Editing a minibinder against a DUF2442 protein

The target is a DUF2442 domain-containing protein from Acidobacteriota.

Target sequence: MIKIIEARALSPYRLYVKFSDGEEGEIDLSALAGQGVFAAWNDPEFFKRVHISSTGRSLEWGNLIDLCADSLYMSLTGQSPQELFPKLAHEGMRA

Starting binder sequence: MNIFALIKPVIENGKRRYEAALSTSPDPEDAGAILDVIIAETREEAKEKAREYARKKFPGYWHFVIYVR

The predicted pose of the binder on its target:
């Protein structure tokens, strides 16, 4: 099970992350900025207060936003859900 | 595309539960974007159930959990 072991905000809306398997890099979340509850990231100090959850399985912003480690890992590595979770290849949304 | 689990407390027959709405919108007021709803006993259970559901039903999508008041 892959966990986040390092995370920090670089600038709105970019993160540095490092995973338990050694993968690390920058992830850009700017496409979400300003949408719905992500409008909270318009305050750069709120965005900077990102932290790793107690299980290492997500990043959290206050008690509002929780972003799954698997999504971050796929963004960083380019792996698909089917590559990361082979069982999902049989239950894909469409052919 | 992104899937959002919009989690809020609900009271049913005097019992506090947590509703996770699986949505294509991060706006909790956008009811038309809701694809499905899951109920759980705790906030963490709602998160876990929603993530598993989204992984199964919406592979290839980014999954976010958003806690709604």
């Amino acid at each position: 099970m892959i966990k986040i072991i390092e995370a920090r905000a670089l600038s709105p809306y970019r993160l540095y992350v490092k995973f338990s398997d050694g993968e690390e890099g920058e992830i850009d979340l700017s496409a979400l900025a300003g949408q719905g509850v992500f409008a909270a990231w318009n305050d750069p100090e709120f965005f900077k207060r990102v932290h790793i959850s107690s299980t290492g399985r997500s990043l959290e912003w206050g008690n509002l936003i929780d972003l799954c480690a698997d999504s971050l890992y796929m963004s960083l590595t380019g792996q698909s859900p089917q590559e990361l979770f082979p069982k999902l290849a049989h239950e894909g949304m469409r052919a | 595309m992104n899937i959002f689990a919009l989690i809020k407390p609900v009271i049913e027959n005097g019992k506090r539960r947590y509703e996770a709405a699986l949505s294509t919108s991060p706006d909790p007021e956008d009811a038309g974007a809701i694809l499905d709803v899951i109920i759980a006993e705790t906030r963490e259970e709602a998160k876990e159930k929603a993530r598993e559901y989204a992984r199964k039903k919406f592979p290839g999508y980014w999954h976010f959990v958003i806690y709604v008041r």

Every structure and binding outcome here is a computed prediction, and none has been measured.

What happens when the binder receives Arg51Tyr and Tyr67Phe? Arg51, in its first helix, forms a salt bridge with target Asp66 and rests on Cys68. Tyr67, in its fourth strand, touches target Asn63 and Leu64, pairing with the Leu64 backbone. The variant outperforms the start in silico and becomes the parent sequence, the best so far and the basis for further edits. Tyr51 lies against target Asp66 and Cys68 and hydrogen bonds to both backbones and the Asp66 side chain, while Phe67 keeps the old contacts. A ring with a polar tip plausibly suits this partly polar surface, though either edit could be responsible.

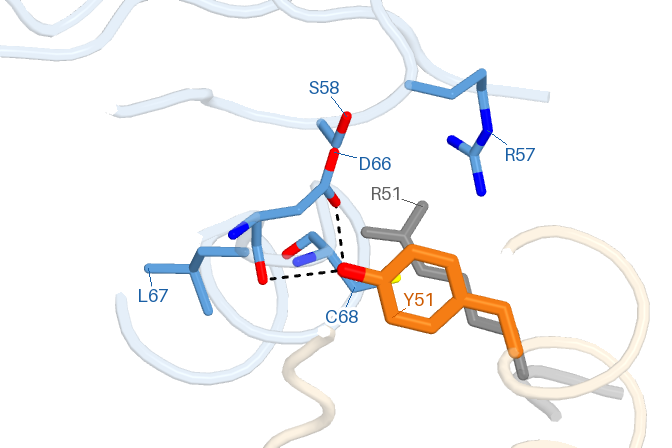
Arg51Tyr near target Asp66, Leu67 and Cys68, with the old side chain gray, the new one orange and target residues blue. Each close-up shows one of several predicted models, with close polar atoms joined by dashes; only those that persist from model to model count as bonds in the text.

How do Arg43Leu and Phe64Arg fare? Helix residue Arg43 only grazes target Asn63, while Phe64, in the fourth strand, sits against target Leu32, Phe38 and Leu67. This pair is expected to hurt badly and is dropped. The binder shifts, Leu43 finds no lasting contact, and Arg64 merely brushes target Leu67 and Cys68. A charge probably suits that hydrophobic patch poorly, although the edits are not tested separately.

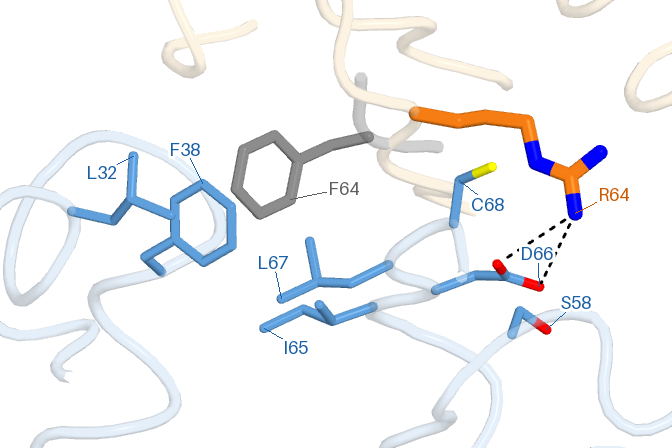
Phe64Arg with target Leu32, Phe38, Leu67 and Cys68.

What about Ile7Val, at a first-strand position with no steady target contact? By the model, the variant is more likely to bind, and it becomes the parent sequence. Val7 makes no steady contact either. Elsewhere, binder Ile66 gains contact with target Ile65, and binder Val65 stops packing against target Asp66. The smaller side chain may let the binder's sheet settle differently, but the contacts offer no direct explanation.

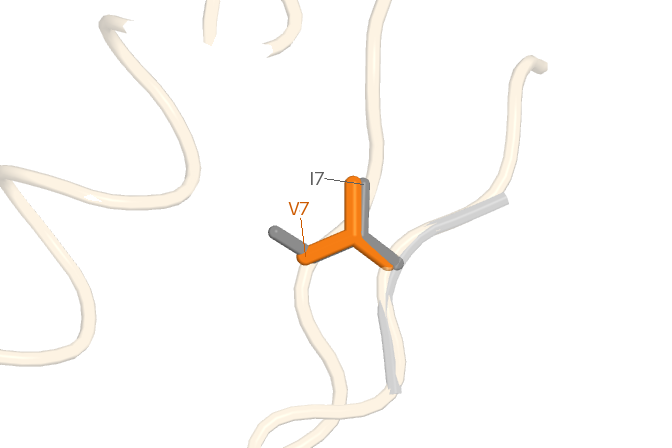
Ile7Val, with no target residue close enough to be drawn.

What does Phe67Lys do, where the ring lies against target Asn63 and Leu64 and the backbone pairs with Leu64? The variant underperforms by a wide margin in silico, so Phe67 stays. Lys67 keeps those contacts and even adds a salt bridge to target Glu60. However, binder Glu44 now sits near that same negative charge, and binder Ile66 loses target Ile65. An added salt bridge apparently cannot make up for losing a broad, flat ring here.

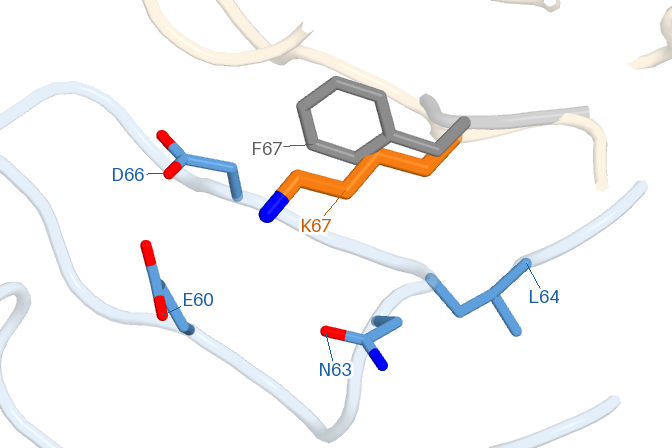
Phe67Lys with target Glu60, Asn63, Leu64 and Asp66.

How does the binder respond to Asp27Ala with Phe64Tyr? Loop residue Asp27 skims target Gly36, and Phe64 occupies the patch formed by target Leu32, Phe38 and Leu67. Binding becomes far less likely, by the model, and neither edit is kept. Ala27 still skims Gly36, but the binder moves, and Tyr64 meets target Leu67 and Ser71, leaving Leu32 and Phe38. Even a hydroxyl may be hard to bury in that patch, though a cost from Ala27 cannot be excluded.

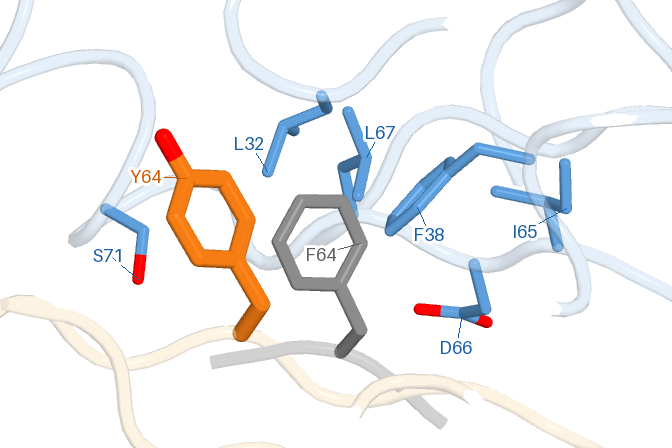
Phe64Tyr with target Leu32, Phe38, Leu67 and Ser71.

What follows from Tyr51Phe and Val65Leu? Tyr51 packs and hydrogen bonds at target Asp66 and Cys68, and Val65 pairs its backbone with that Asp66. The edits are expected to hurt greatly, leaving the parent sequence unchanged. In a shifted complex, Phe51 retains only its contact with Cys68, while Leu65 lies against target Phe38 and Leu67 without the backbone pairing. Removing the hydroxyl and replacing a strand-favoring valine could each loosen the hold on Asp66.

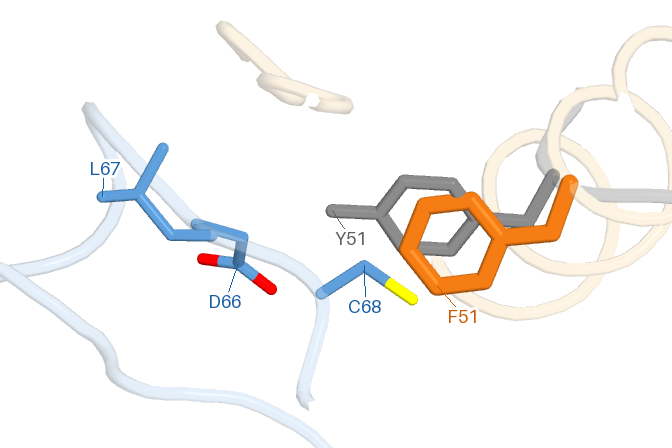
Tyr51Phe with target Asp66, Leu67 and Cys68.

Where do Ile66Val and Phe67Met lead? In the fourth strand, Ile66 touches target Val37 and Ile65, and Phe67 meets target Asn63 and Leu64. In silico, the variant falls far below the parent sequence and is set aside. The binder repositions, with Val66 against target Val37 and Phe38, and Met67 only brushing the target from Asn63 to Asp66. The backbone pairing with Leu64 is gone, suggesting that hydrophobicity alone is insufficient and that shape matters at one or both positions.

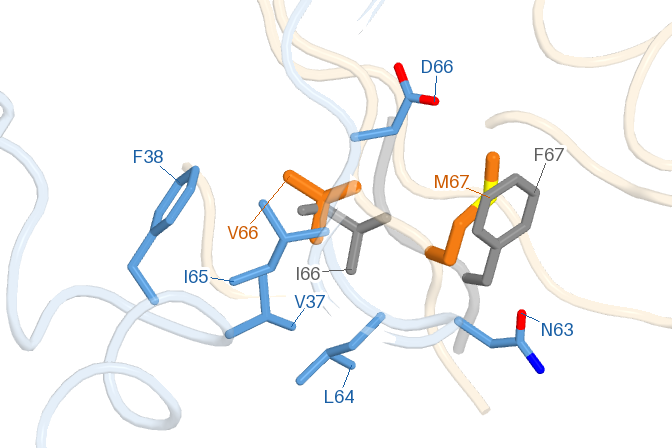
Ile66Val and Phe67Met with target Val37, Phe38, Asn63, Leu64 and Ile65.

What is the effect of Trp62Ile with Phe67Tyr? Trp62, in the fourth strand, spreads across target Leu29, Leu67, Ser71, Leu72 and Ser75, while Phe67 rests on target Asn63 and Leu64. The model makes this variant much less likely to bind, and it is discarded. The binder shifts, and Ile62 only grazes target Ser71, Met74 and Pro81. Tyr67 holds on to Leu64 but not Asn63. Since the starting binder also has Tyr67, suspicion falls mainly on Ile62 missing the target's leucines.

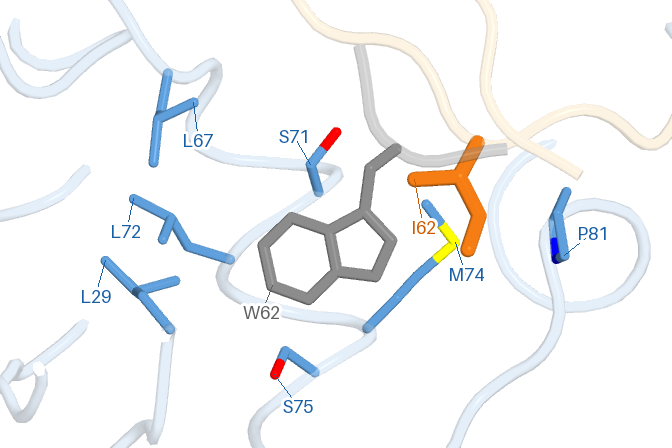
Trp62Ile with target Leu29, Leu67, Ser71, Leu72 and Ser75.

And Ala54Met, at a helix position with no lasting target contact? It performs about the same in silico, so the parent sequence keeps Ala54. Met54 also makes no steady contact. Binder Pro28 picks up target Val37, while binder Lys47 loses a hydrogen bond to target Ser58. The extra bulk seems tolerated without adding anything useful.

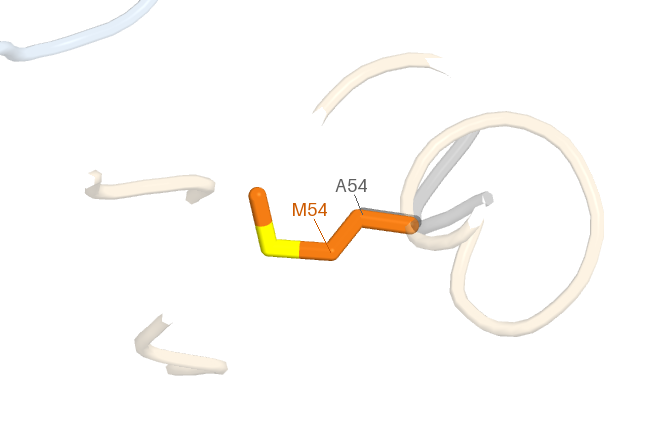
Ala54Met, with no target residue near enough to be shown.

What comes of Phe4Asn and Phe64Leu? Phe4, in the first strand, shares target Leu32 and Phe38 with Phe64, which also reaches target Leu67. A large loss in binding is expected, and both phenylalanines stay. Asn4 has no steady contact, and in the displaced binder Leu64 makes backbone hydrogen bonds to target Cys68 and Ser71 instead of filling the patch. Uncovering this hydrophobic surface is the likely cost, though it cannot be divided between the edits.

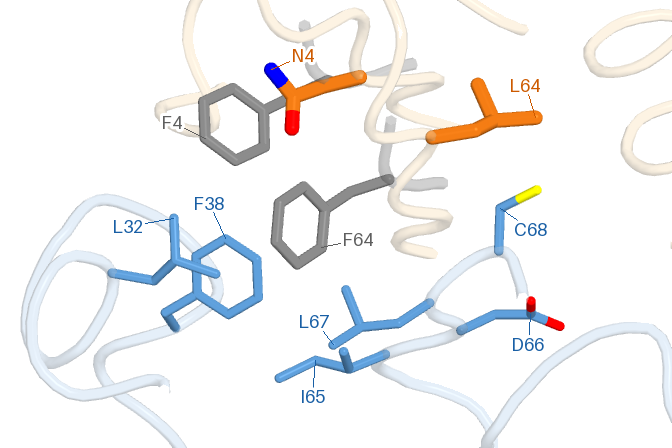
Phe64Leu and Phe4Asn with target Leu32, Phe38 and Leu67.

How do the loop edits Pro26Lys and Tyr61Thr compare with the parent sequence? Pro26 lies against target Gln35 and Phe38 and pairs its backbone with Val37, while Tyr61 just reaches target Ser71. The variant severely underperforms in silico and is not carried forward. Lys26 touches target Gln35, Gly36 and Phe38 and hydrogen bonds to Gln35, but loses the Val37 pairing. Thr61 makes a backbone hydrogen bond to Ser71. Proline's rigidity may hold the loop in place, although the contacts do not clearly account for so large a drop.

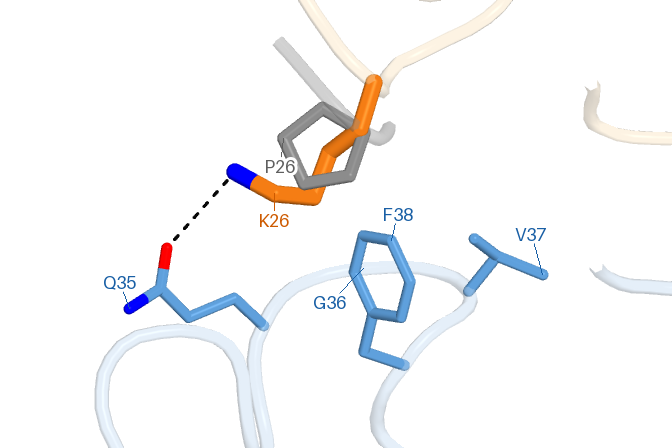
Pro26Lys with target Gln35, Gly36, Val37 and Phe38.

What if Phe64Glu comes with Val65Thr? Phe64 covers target Leu32, Phe38 and Leu67, and Val65 pairs with the backbone of target Asp66. By the model, the result is far less likely to bind, so the parent sequence stands. The binder moves, leaving Glu64 near the like charge of Asp66 and Thr65 scarcely touching that residue. Lost hydrophobic packing, charge repulsion and broken strand pairing could all contribute.

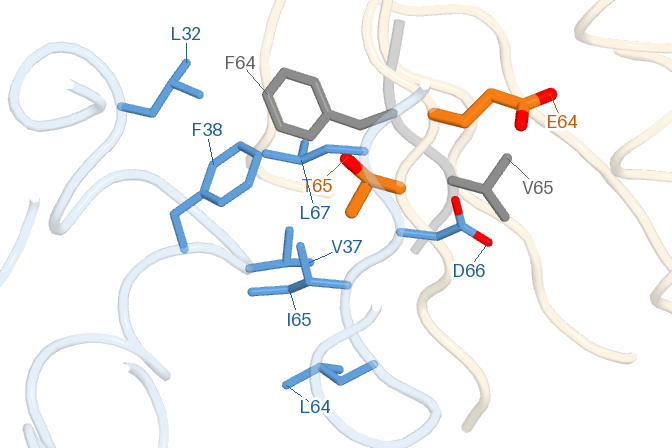
Phe64Glu and Val65Thr with target Leu32, Phe38, Asp66 and Leu67.

What do Tyr18Phe and Val68Leu bring? Neither Tyr18, in the second strand, nor Val68, just beyond the fourth, touches the target steadily. Together the edits are expected to help, and both enter the parent sequence. Phe18 still makes no steady contact, and Leu68 lightly brushes target Val37. So faint a contact explains little, and better packing within the binder is only a possibility.

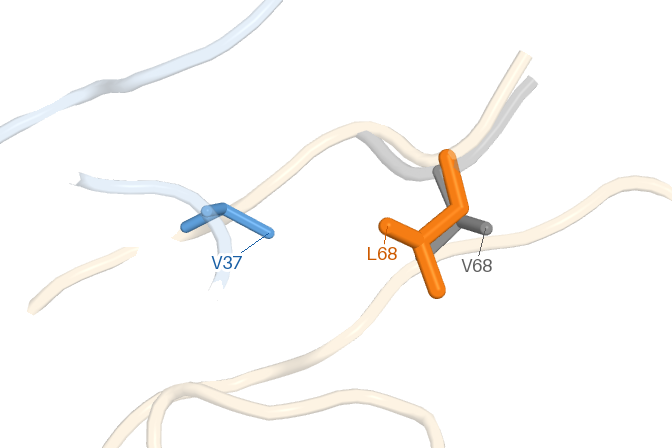
Val68Leu beside target Val37.

How about Leu6Tyr with Leu35Val, in the first and third strands, where neither leucine has a steady target contact? This variant outperforms the parent sequence in silico and replaces it. Tyr6 grazes target Val37, while Val35 makes no lasting contact. Binder Pro28 gains Val37, but binder Phe4 loses target Leu32, and binder Arg55 approaches the like charge of target Arg57. Better coverage of Val37 or valine's preference for strands might help, but these mixed changes leave the cause open.

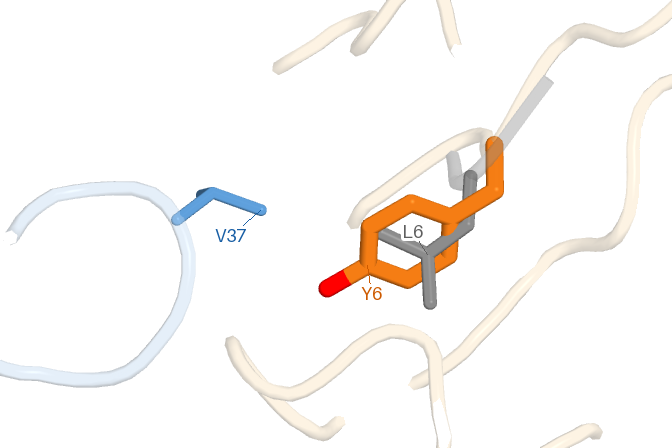
Leu6Tyr beside target Val37.

What happens with Tyr6Val and Ile66Glu? Tyr6 lightly touches target Val37, and Ile66 nestles against target Val37 and Ile65. The pair is expected to do considerable harm and is dropped. Val6 has no steady contact, and Glu66 only skims target Leu64 and Asp66. As the binder shifts, Tyr51 loses its hold on that aspartate. An acid is probably a poor substitute on a hydrophobic surface beside a negative charge, though Val6 may share the blame.

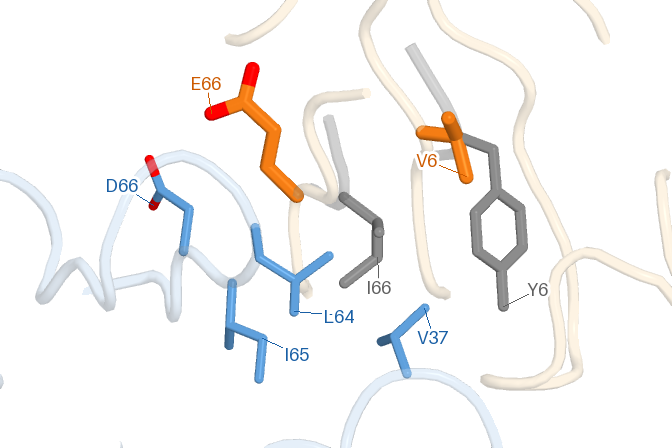
Ile66Glu and Tyr6Val with target Val37, Leu64, Ile65 and Asp66.

What results from Tyr51Thr and Tyr61Arg? Tyr51 rests on and hydrogen bonds to target Asp66 and Cys68, whereas Tyr61 only skims target Ser71. The model rates binding as much less likely, and both tyrosines remain. Thr51 barely reaches Cys68, and Arg61 brushes target Ser71, Met74 and Phe85. Threonine has a hydroxyl but is presumably too short to place it where tyrosine does. The effect of Arg61 cannot be separated out.

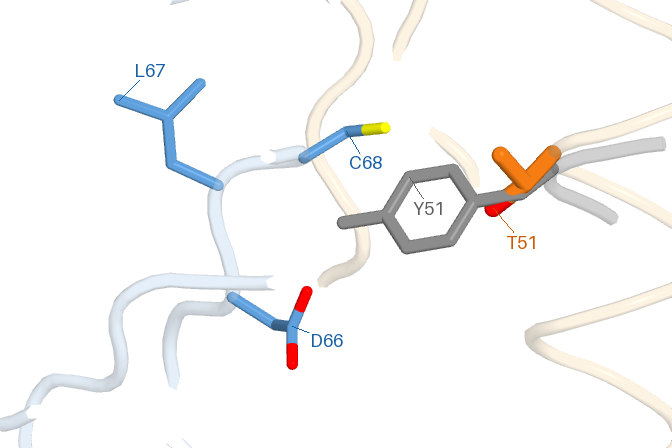
Tyr51Thr with target Asp66, Leu67 and Cys68.

How do Trp62Leu and His63Leu play out? Trp62 covers target Leu29, Leu67, Ser71, Leu72 and Ser75, and its strand neighbor His63 makes backbone hydrogen bonds to target Cys68 and Ser71. Little change in binding is expected, and the parent sequence is retained. Leu62 packs against target Ile27, Leu67, Leu72 and Ser75. Leu63 preserves the backbone bonds and also rests on Cys68, although binder Lys47 loses its bond to target Ser58 and salt bridge to Glu60. Unlike the earlier isoleucine, leucine at 62 reaches the target's leucines, suggesting that fit matters more here than an aromatic ring.

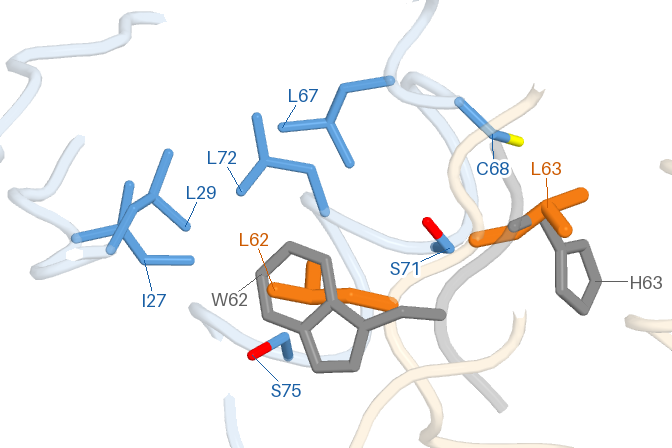
Trp62Leu and His63Leu with target Ile27, Leu67, Cys68, Ser71, Leu72 and Ser75.

The best design overall carries Leu6Tyr, Ile7Val, Tyr18Phe, Leu35Val, Arg51Tyr, Tyr67Phe and Val68Leu. It far outperforms the starting binder in silico, and its interface is predicted with confidence.

Final binder sequence: MNIFAYVKPVIENGKRRFEAALSTSPDPEDAGAIVDVIIAETREEAKEKAYEYARKKFPGYWHFVIFLR

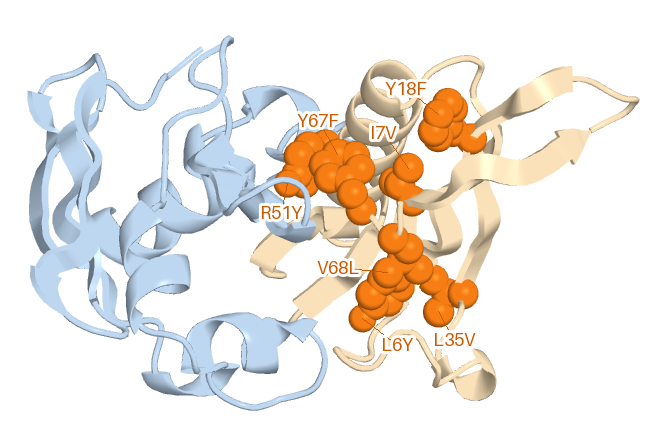
The final complex, with the target pale blue, the binder pale orange and side chains that differ from the start as orange spheres.

For this target, the predictions favor a binder strand whose backbone at positions 63, 65 and 67 pairs with target Cys68, Asp66 and Leu64. Along it, they favor phenylalanine at 64 against target Leu32, Phe38 and Leu67, valine at 65, isoleucine at 66 against target Val37 and Ile65, and an aromatic ring at 67. Position 62 appears to need a hydrophobic side chain that reaches target Leu67 and Leu72, as tryptophan and leucine do.

Around that strand, the favored binder has Tyr51 hydrogen bonding to target Asp66 and Cys68, Lys47 meeting target Glu60 and Asp66, and Phe4 and Pro26 covering target Phe38. Modest edits outside the main contacts can also improve predicted binding. The predictions argue against charges at binder positions 64, 66 and 67, polar groups in the patch around target Phe38, a short or wholly nonpolar side chain at 51, and changes that disturb the backbone pairing. Most of these preferences rest on paired edits, so they are less certain for any one residue than for the interface as a whole.